# Reading a minibinder's interface with an Acidithiobacillus enzyme

The starting design is an 88-residue helical minibinder that rests its second and third helices against a mostly helical patch of its target. That target is a diguanylate cyclase/phosphodiesterase from Acidithiobacillus, possibly just one domain of it.

Target sequence: MIVIHNQRVKSFIGALHSSAPFPALVTEPDAENSCHLGLWLLGEGKLQYGGNAALYRQLQERHARLHALAREAKALYDAGDKKGALQKGMDLERENEKLMALLKQ

Starting binder: NSSIFYLSKEEILEFLSEMIKVSDKKTKKIIKWYREKVKKATSIEEVRKVFRFYLIFIKGEYEEAKNDLIKNGKIELLKKLEELLKRL

None of these binders has been made or tested, so every structure and binding effect here is a prediction.

At one end of the interface, the binder's Asp24, Glu61 and Glu64 form salt bridges with target Lys83. In the middle, the binder's Ile30 and Phe57 lie against target Leu86. At the other end, its Trp33, Tyr34 and Phe53 gather around target His17, while its Lys37 pairs with target Glu93.

Each candidate carries one or two substitutions in the binder and is compared with the baseline, the best design up to that point.

## Away from the contact face

K49E reverses the charge of Lys49, a helix 3 residue with no steady target contact. Here's my read on K49E: probably no real difference in affinity. Glu49 doesn't engage the target either. A salt bridge appears between binder Lys40 and target Glu97 without evident benefit, and the baseline stays.

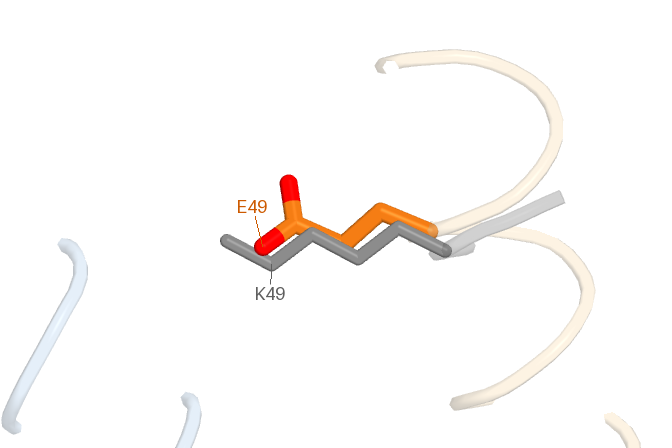
K49E, with no target residue near enough to draw; close-ups show the old side chain in gray, the new one in orange and target residues in blue. Here and below, any dashes link polar atoms that lie close in one sampled model; the text goes by what most predictions agree on, which may be fewer bonds.

K32R+L85I alters Lys32 on helix 2 and Leu85 on helix 4, neither in steady contact with the target. The change is predicted to be neutral for binding. Both replacements are conservative and remain out of contact, and neither is kept.

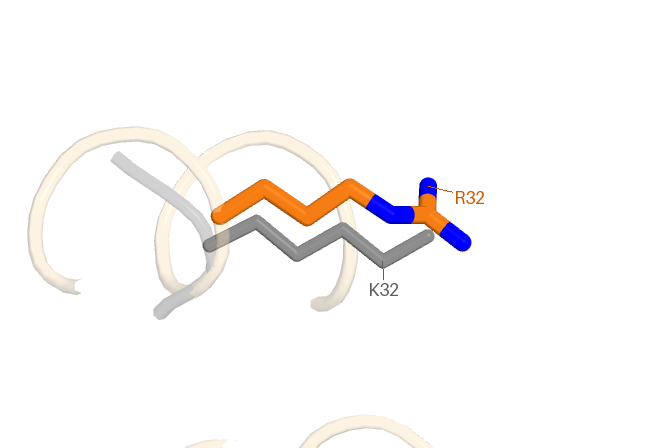
K32R, with no target residue close enough to be drawn.

## Helix 2 along target Lys83 and Gln87

I30V trims a methyl group from Ile30, which nestles against target Lys83, Leu86 and Gln87. In this binder, I30V is predicted to impair binding severely. No reliable bound arrangement emerges, which suggests that this spot needs isoleucine's full shape. Ile30 stays.

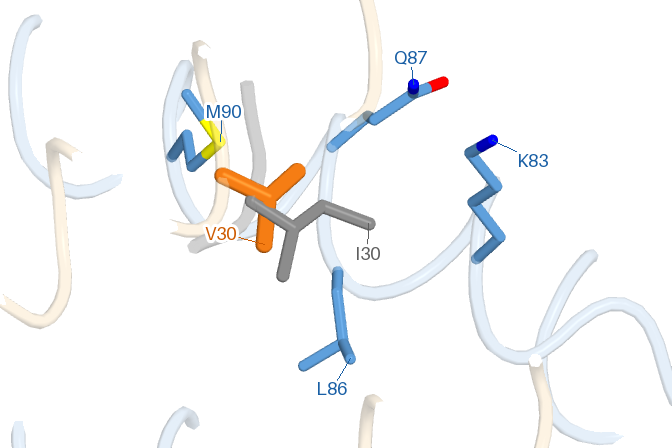
I30V beside target Lys83, Leu86, Gln87 and Met90.

K26R+K29E replaces Lys26, which leans on target Lys83, and Lys29, which only grazes target Met90. My read: probably a gain in affinity, and this becomes the baseline. Arg26 keeps the Lys83 contact, adding a salt bridge to target Asp81 and a hydrogen bond to target Gln87. Glu29 still only grazes Met90. Arginine's broad guanidinium group can serve two partners at once, a plausible explanation, though neither substitution is tried alone.

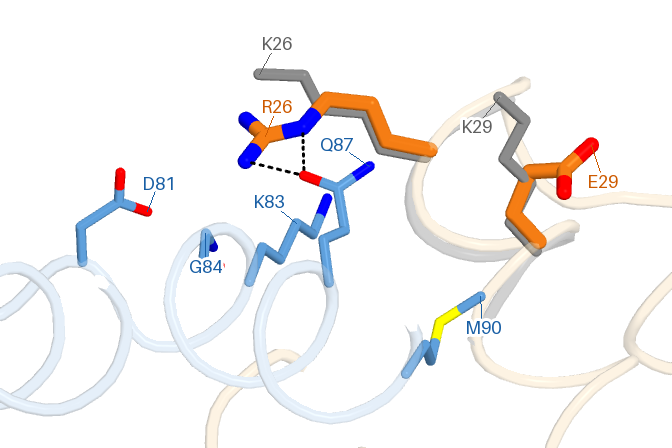
K26R+K29E with target Asp81, Lys83, Gly84, Gln87 and Met90.

E29D+I30A shortens both Glu29, at the fringe of target Met90, and Ile30, against target Lys83, Leu86 and Gln87. The change is expected to hurt binding badly and is dropped. The complex has no dependable model. Lost packing at position 30 would fit the valine result, but Asp29 may contribute.

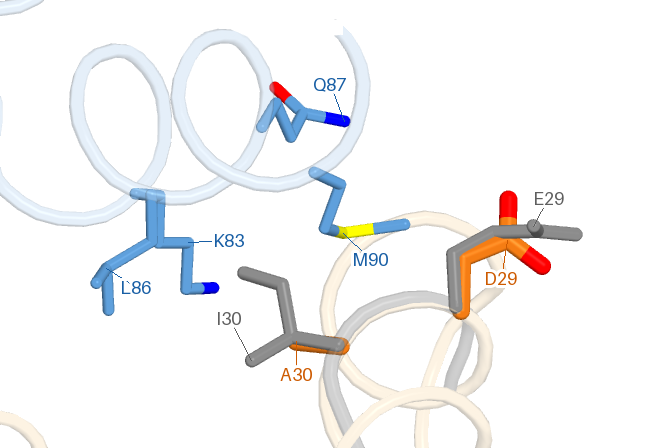
E29D+I30A laid onto the earlier design's pose, near target Lys83, Leu86, Gln87 and Met90.

R26Y puts an aromatic ring in place of Arg26, which engages target Asp81, Lys83 and Gln87. Introduced alone, it sharply impairs predicted binding and leaves the docking uncertain. Tyrosine has no positive charge to offer Asp81, a likely reason, so Arg26 remains.

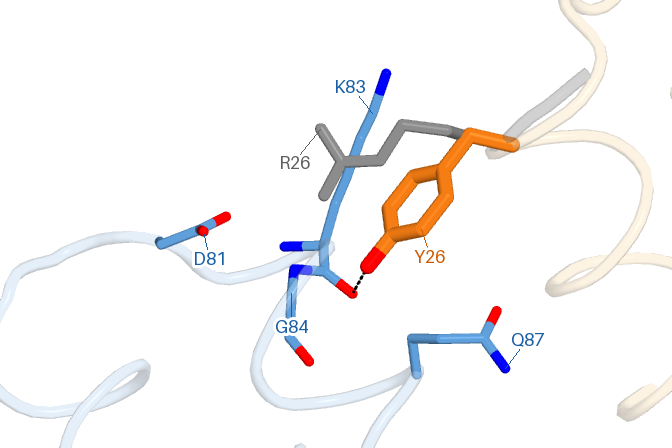
R26Y near target Asp81, Lys83, Gly84 and Gln87.

## Around target His17

T27Q+Y34L replaces Thr27, hydrogen-bonded to target Lys83, and Tyr34, which both lies against target His17 and hydrogen-bonds to it. I read this as a probable large loss in affinity, and the baseline holds. No convincing complex forms. Leucine lacks tyrosine's hydroxyl and glutamine is longer than threonine, so either could be responsible.

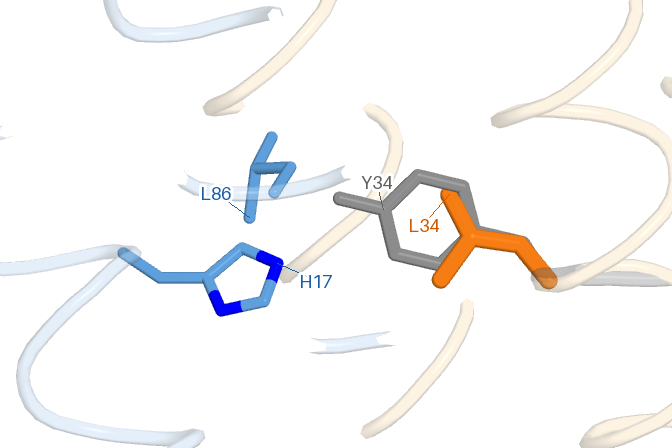
Y34L laid onto the earlier design's pose, beside target His17 and Leu86.

R26Y+W33H again removes Arg26 from target Asp81, Lys83 and Gln87. It also shrinks Trp33, which spans target Ile13, His17, Leu86, Gly89, Met90 and Glu93 and hydrogen-bonds to the last. The change greatly hurts predicted binding, gives no trustworthy placement and is discarded. R26Y does that unaided, so we learn little about His33.

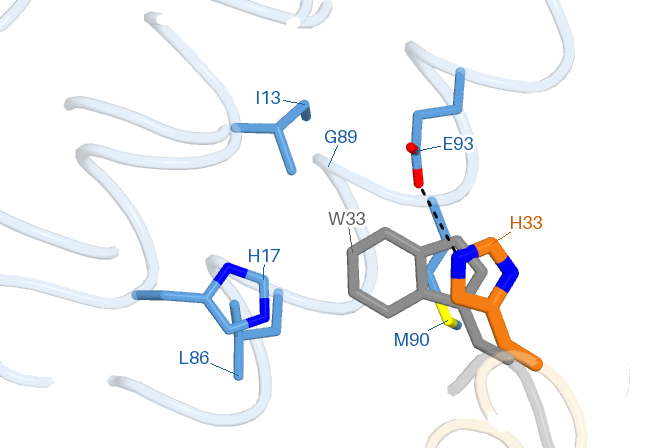
W33H among target Ile13, His17, Leu86, Gly89, Met90 and Glu93.

K37E+F53L alters Lys37, the salt-bridge partner of target Glu93, and Phe53, which covers target Gly14 and His17. Together they are predicted to impair binding heavily, and neither is kept. The binder finds no clear seat. Glu37 could repel Glu93, and leucine may cover the surface less well than a flat ring, but the effects can't be separated.

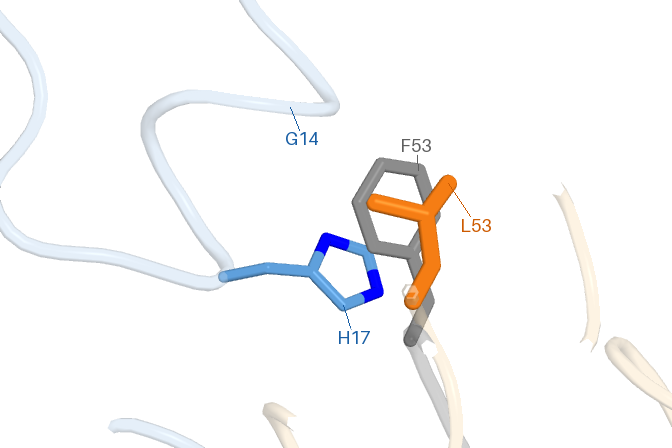
F53L next to target Gly14 and His17.

## The two ends of the interface

R26N+T27A replaces Arg26, with its links to target Asp81, Lys83 and Gln87, and Thr27, with its hydrogen bond to target Lys83. My read: probably a steep loss in affinity, so the baseline stands. The binder's placement becomes doubtful, plausibly because asparagine is short and uncharged and alanine has no hydroxyl.

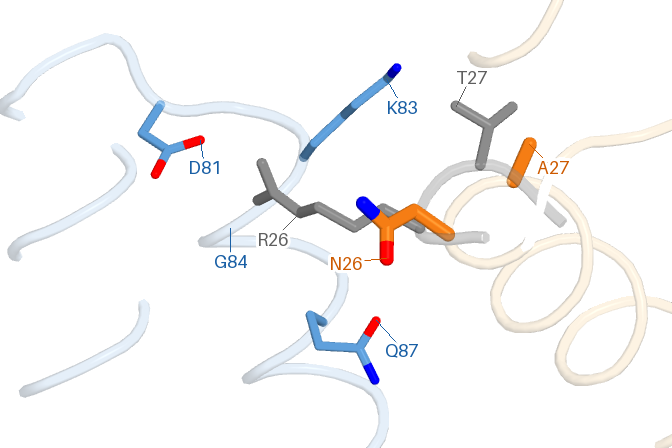
R26N+T27A near target Asp81, Lys83, Gly84 and Gln87.

F53W+E61D enlarges Phe53, over target Gly14 and His17, and shortens Glu61, which lies along target Lys83 and forms a salt bridge with it. The change helps predicted binding and gives a new baseline. Trp53 extends to target Ile13 while keeping both earlier contacts, and Asp61 retains only the salt bridge. Binder Trp33 loses touch with target Gly89. Glycine leaves room for a broad ring, which may explain the gain, although Asp61 could share the credit.

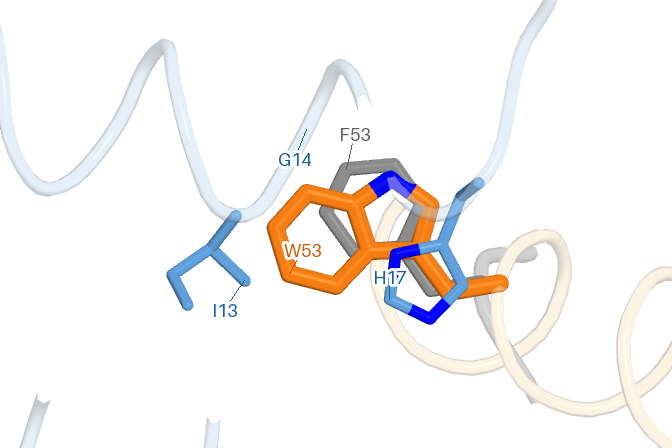
F53W with target Ile13, Gly14 and His17.

## The middle of helix 2

I30V returns on this baseline, where Ile30 touches target Lys83 and Gln87. Here too it is predicted to impair binding severely, and it is rejected. Val30 merely brushes target Gln87 and Met90, while binder Trp33 regains target Gly89. Valine appears too short to pack firmly.

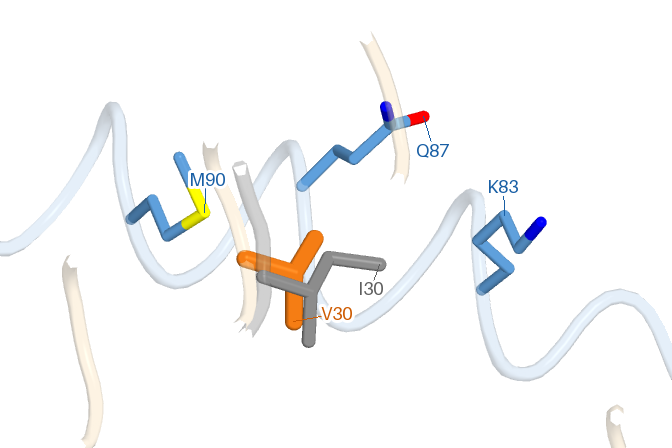
I30V beside target Lys83, Gln87 and Met90.

T27V+I30E changes Thr27, hydrogen-bonded to target Lys83, and Ile30, set against target Lys83 and Gln87. My read is a probable large drop in affinity, with no credible complex and no change of baseline. Valine cannot make threonine's hydrogen bond, and glutamate puts a charge where hydrocarbon used to pack. Either might be costly.

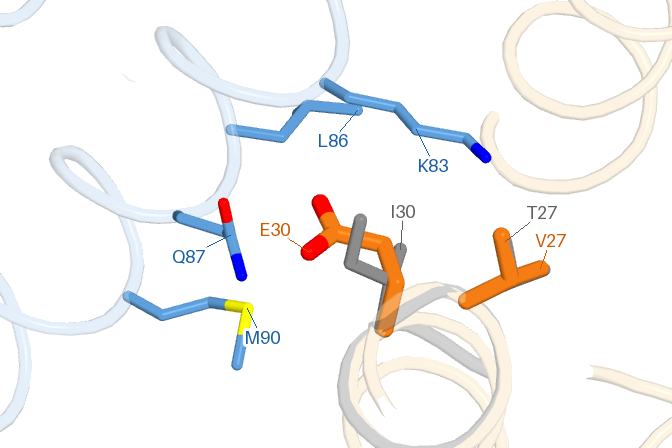
T27V+I30E laid onto the earlier design's pose, near target Lys83, Leu86, Gln87 and Met90.

R26E+I30A replaces Arg26 and Ile30, which both touch target Lys83 and Gln87, with Arg26 also paired to target Asp81. The change is expected to hurt binding greatly and is set aside. With the docking unresolved, I can only infer that an acid facing Asp81 and a gap at position 30 are both unwelcome.

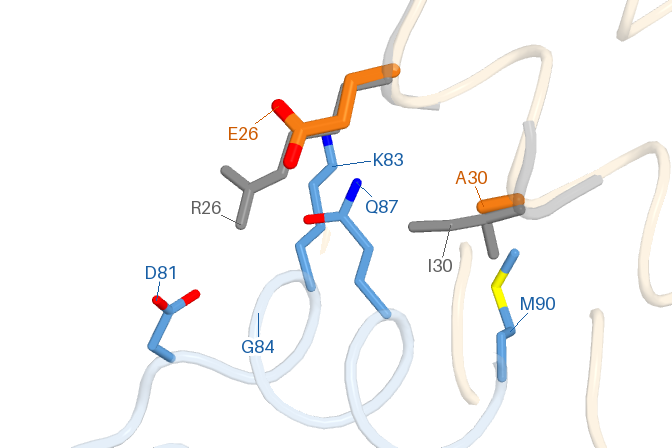
R26E+I30A laid onto the earlier design's pose, near target Asp81, Lys83, Gly84, Gln87 and Met90.

E29W adds bulk at Glu29, which just skims target Gln87 and Met90. In this binder it strongly impairs predicted binding, so Glu29 stays. Trp29 does settle against Gln87, and the contacts don't explain the loss.

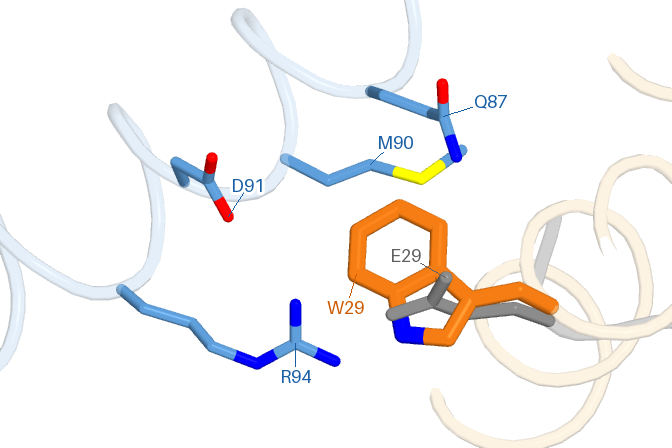
E29W with target Gln87, Met90, Asp91 and Arg94.

## Toward target Met90 and Glu93

I30M+W33E replaces Ile30, against target Lys83 and Gln87, and Trp33, which touches target Ile13, His17 and Met90 and hydrogen-bonds to target Glu93. My read: probably a major loss in affinity, and the pair is dropped. Met30 contacts target Leu86, Gln87 and Met90, while Glu33 touches Met90 and forms a salt bridge with target Arg94. Binder Tyr34 and Lys37 also reach Met90, and binder Arg26 slips off Lys83. The new contacts seemingly cannot make up for the lost ring, though Met30 may also be at fault.

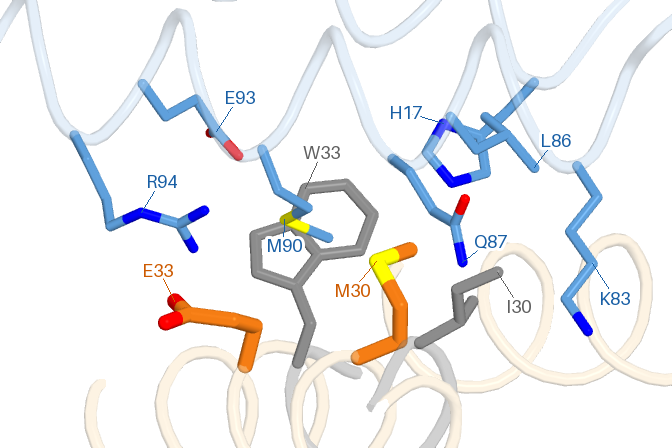
I30M+W33E among target His17, Lys83, Leu86, Gln87, Met90, Glu93 and Arg94.

Y34R+K37L swaps out Tyr34, the partner of target His17, and Lys37, the partner of target Glu93. The change is predicted to hurt binding badly, leaving the baseline in place. No reliable complex results, perhaps because one substitution removes a ring from His17 and the other removes a salt bridge.

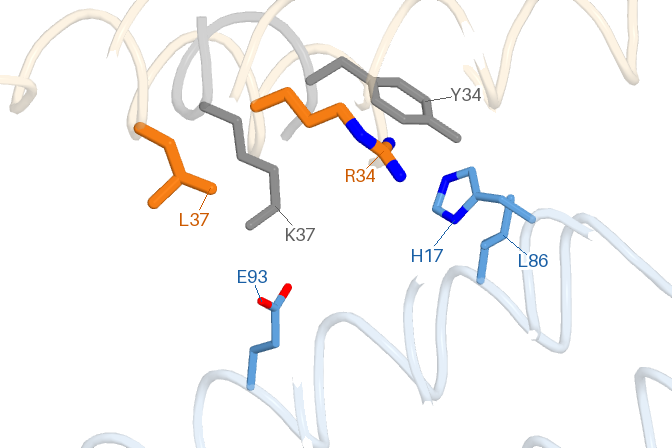
Y34R+K37L near target His17, Leu86 and Glu93.

W33Y puts a smaller aromatic in place of Trp33, which contacts target Ile13, His17, Met90 and Glu93. Introduced into this binder, it improves predicted binding and becomes the baseline. Tyr33 gives up Ile13 but keeps the others, including the hydrogen bond to Glu93. Binder Glu29 gains a hydrogen bond to target Gln87, and binder Ile30 trades Gln87 for Met90. The slimmer ring may let helix 2 settle better while preserving the key interactions.

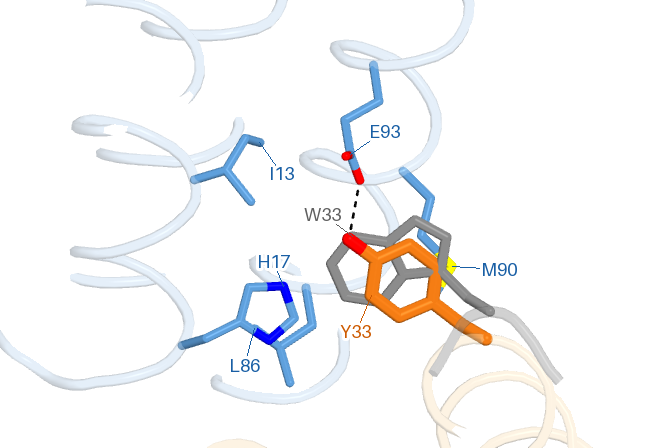
W33Y with target Ile13, His17, Leu86, Met90 and Glu93.

## Helix 3 over target Leu86

F57M substitutes a flexible chain for Phe57, which rests on target Lys83 and Leu86. My read: probably no real difference in affinity, so Phe57 stays. Met57 keeps only Leu86. Binder Ile30 moves from target Met90 to Leu86 and Gln87, and binder Glu29 picks up Met90. Binder Arg26 loses its hydrogen bond to Gln87, and binder Trp53 loses target Ile13. These shifts may roughly cancel.

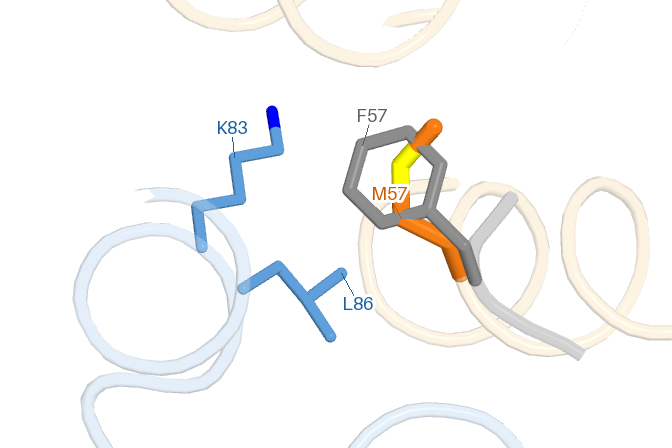
F57M beside target Lys83 and Leu86.

## What this target wants

The best design carries K26R+K29E+W33Y+F53W+E61D. Its interface is modelled with confidence, and its predicted binding is far better than that of the starting design.

Final binder: NSSIFYLSKEEILEFLSEMIKVSDKRTKEIIKYYREKVKKATSIEEVRKVFRWYLIFIKGDYEEAKNDLIKNGKIELLKKLEELLKRL

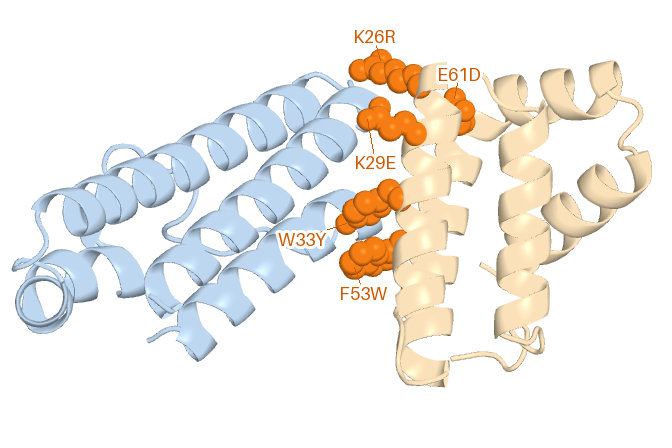
The whole final complex, with the target in pale blue, the binder in pale orange and side chains that differ from the start as orange spheres.

Around target Lys83, the predictions favor acids at binder positions 61 and 64 and a hydrogen bond from Thr27. Beside them they favor arginine at 26, reaching target Asp81 and Gln87, with Glu29 also bonding to Gln87. In the middle, they favor isoleucine at 30 and a sizeable nonpolar side chain at 57, where phenylalanine and methionine fare alike.

Around target His17, they favor aromatics: tyrosines at binder positions 33 and 34, and tryptophan at 53 over target Ile13 and Gly14. Binder Ile56 rests on target Ser18, and Tyr33 and Lys37 both engage target Glu93. The preferences at 27, 34, 37, 53 and 61 rest on paired substitutions, while 56 and 64 are never varied.

The clearest things to avoid, by these predictions, are shortening Ile30, trading Arg26 for tyrosine and putting tryptophan at 29. Every candidate that strips the ring from 34 or 53, or puts an acid at 33, also fares far worse in the models, though always alongside another substitution.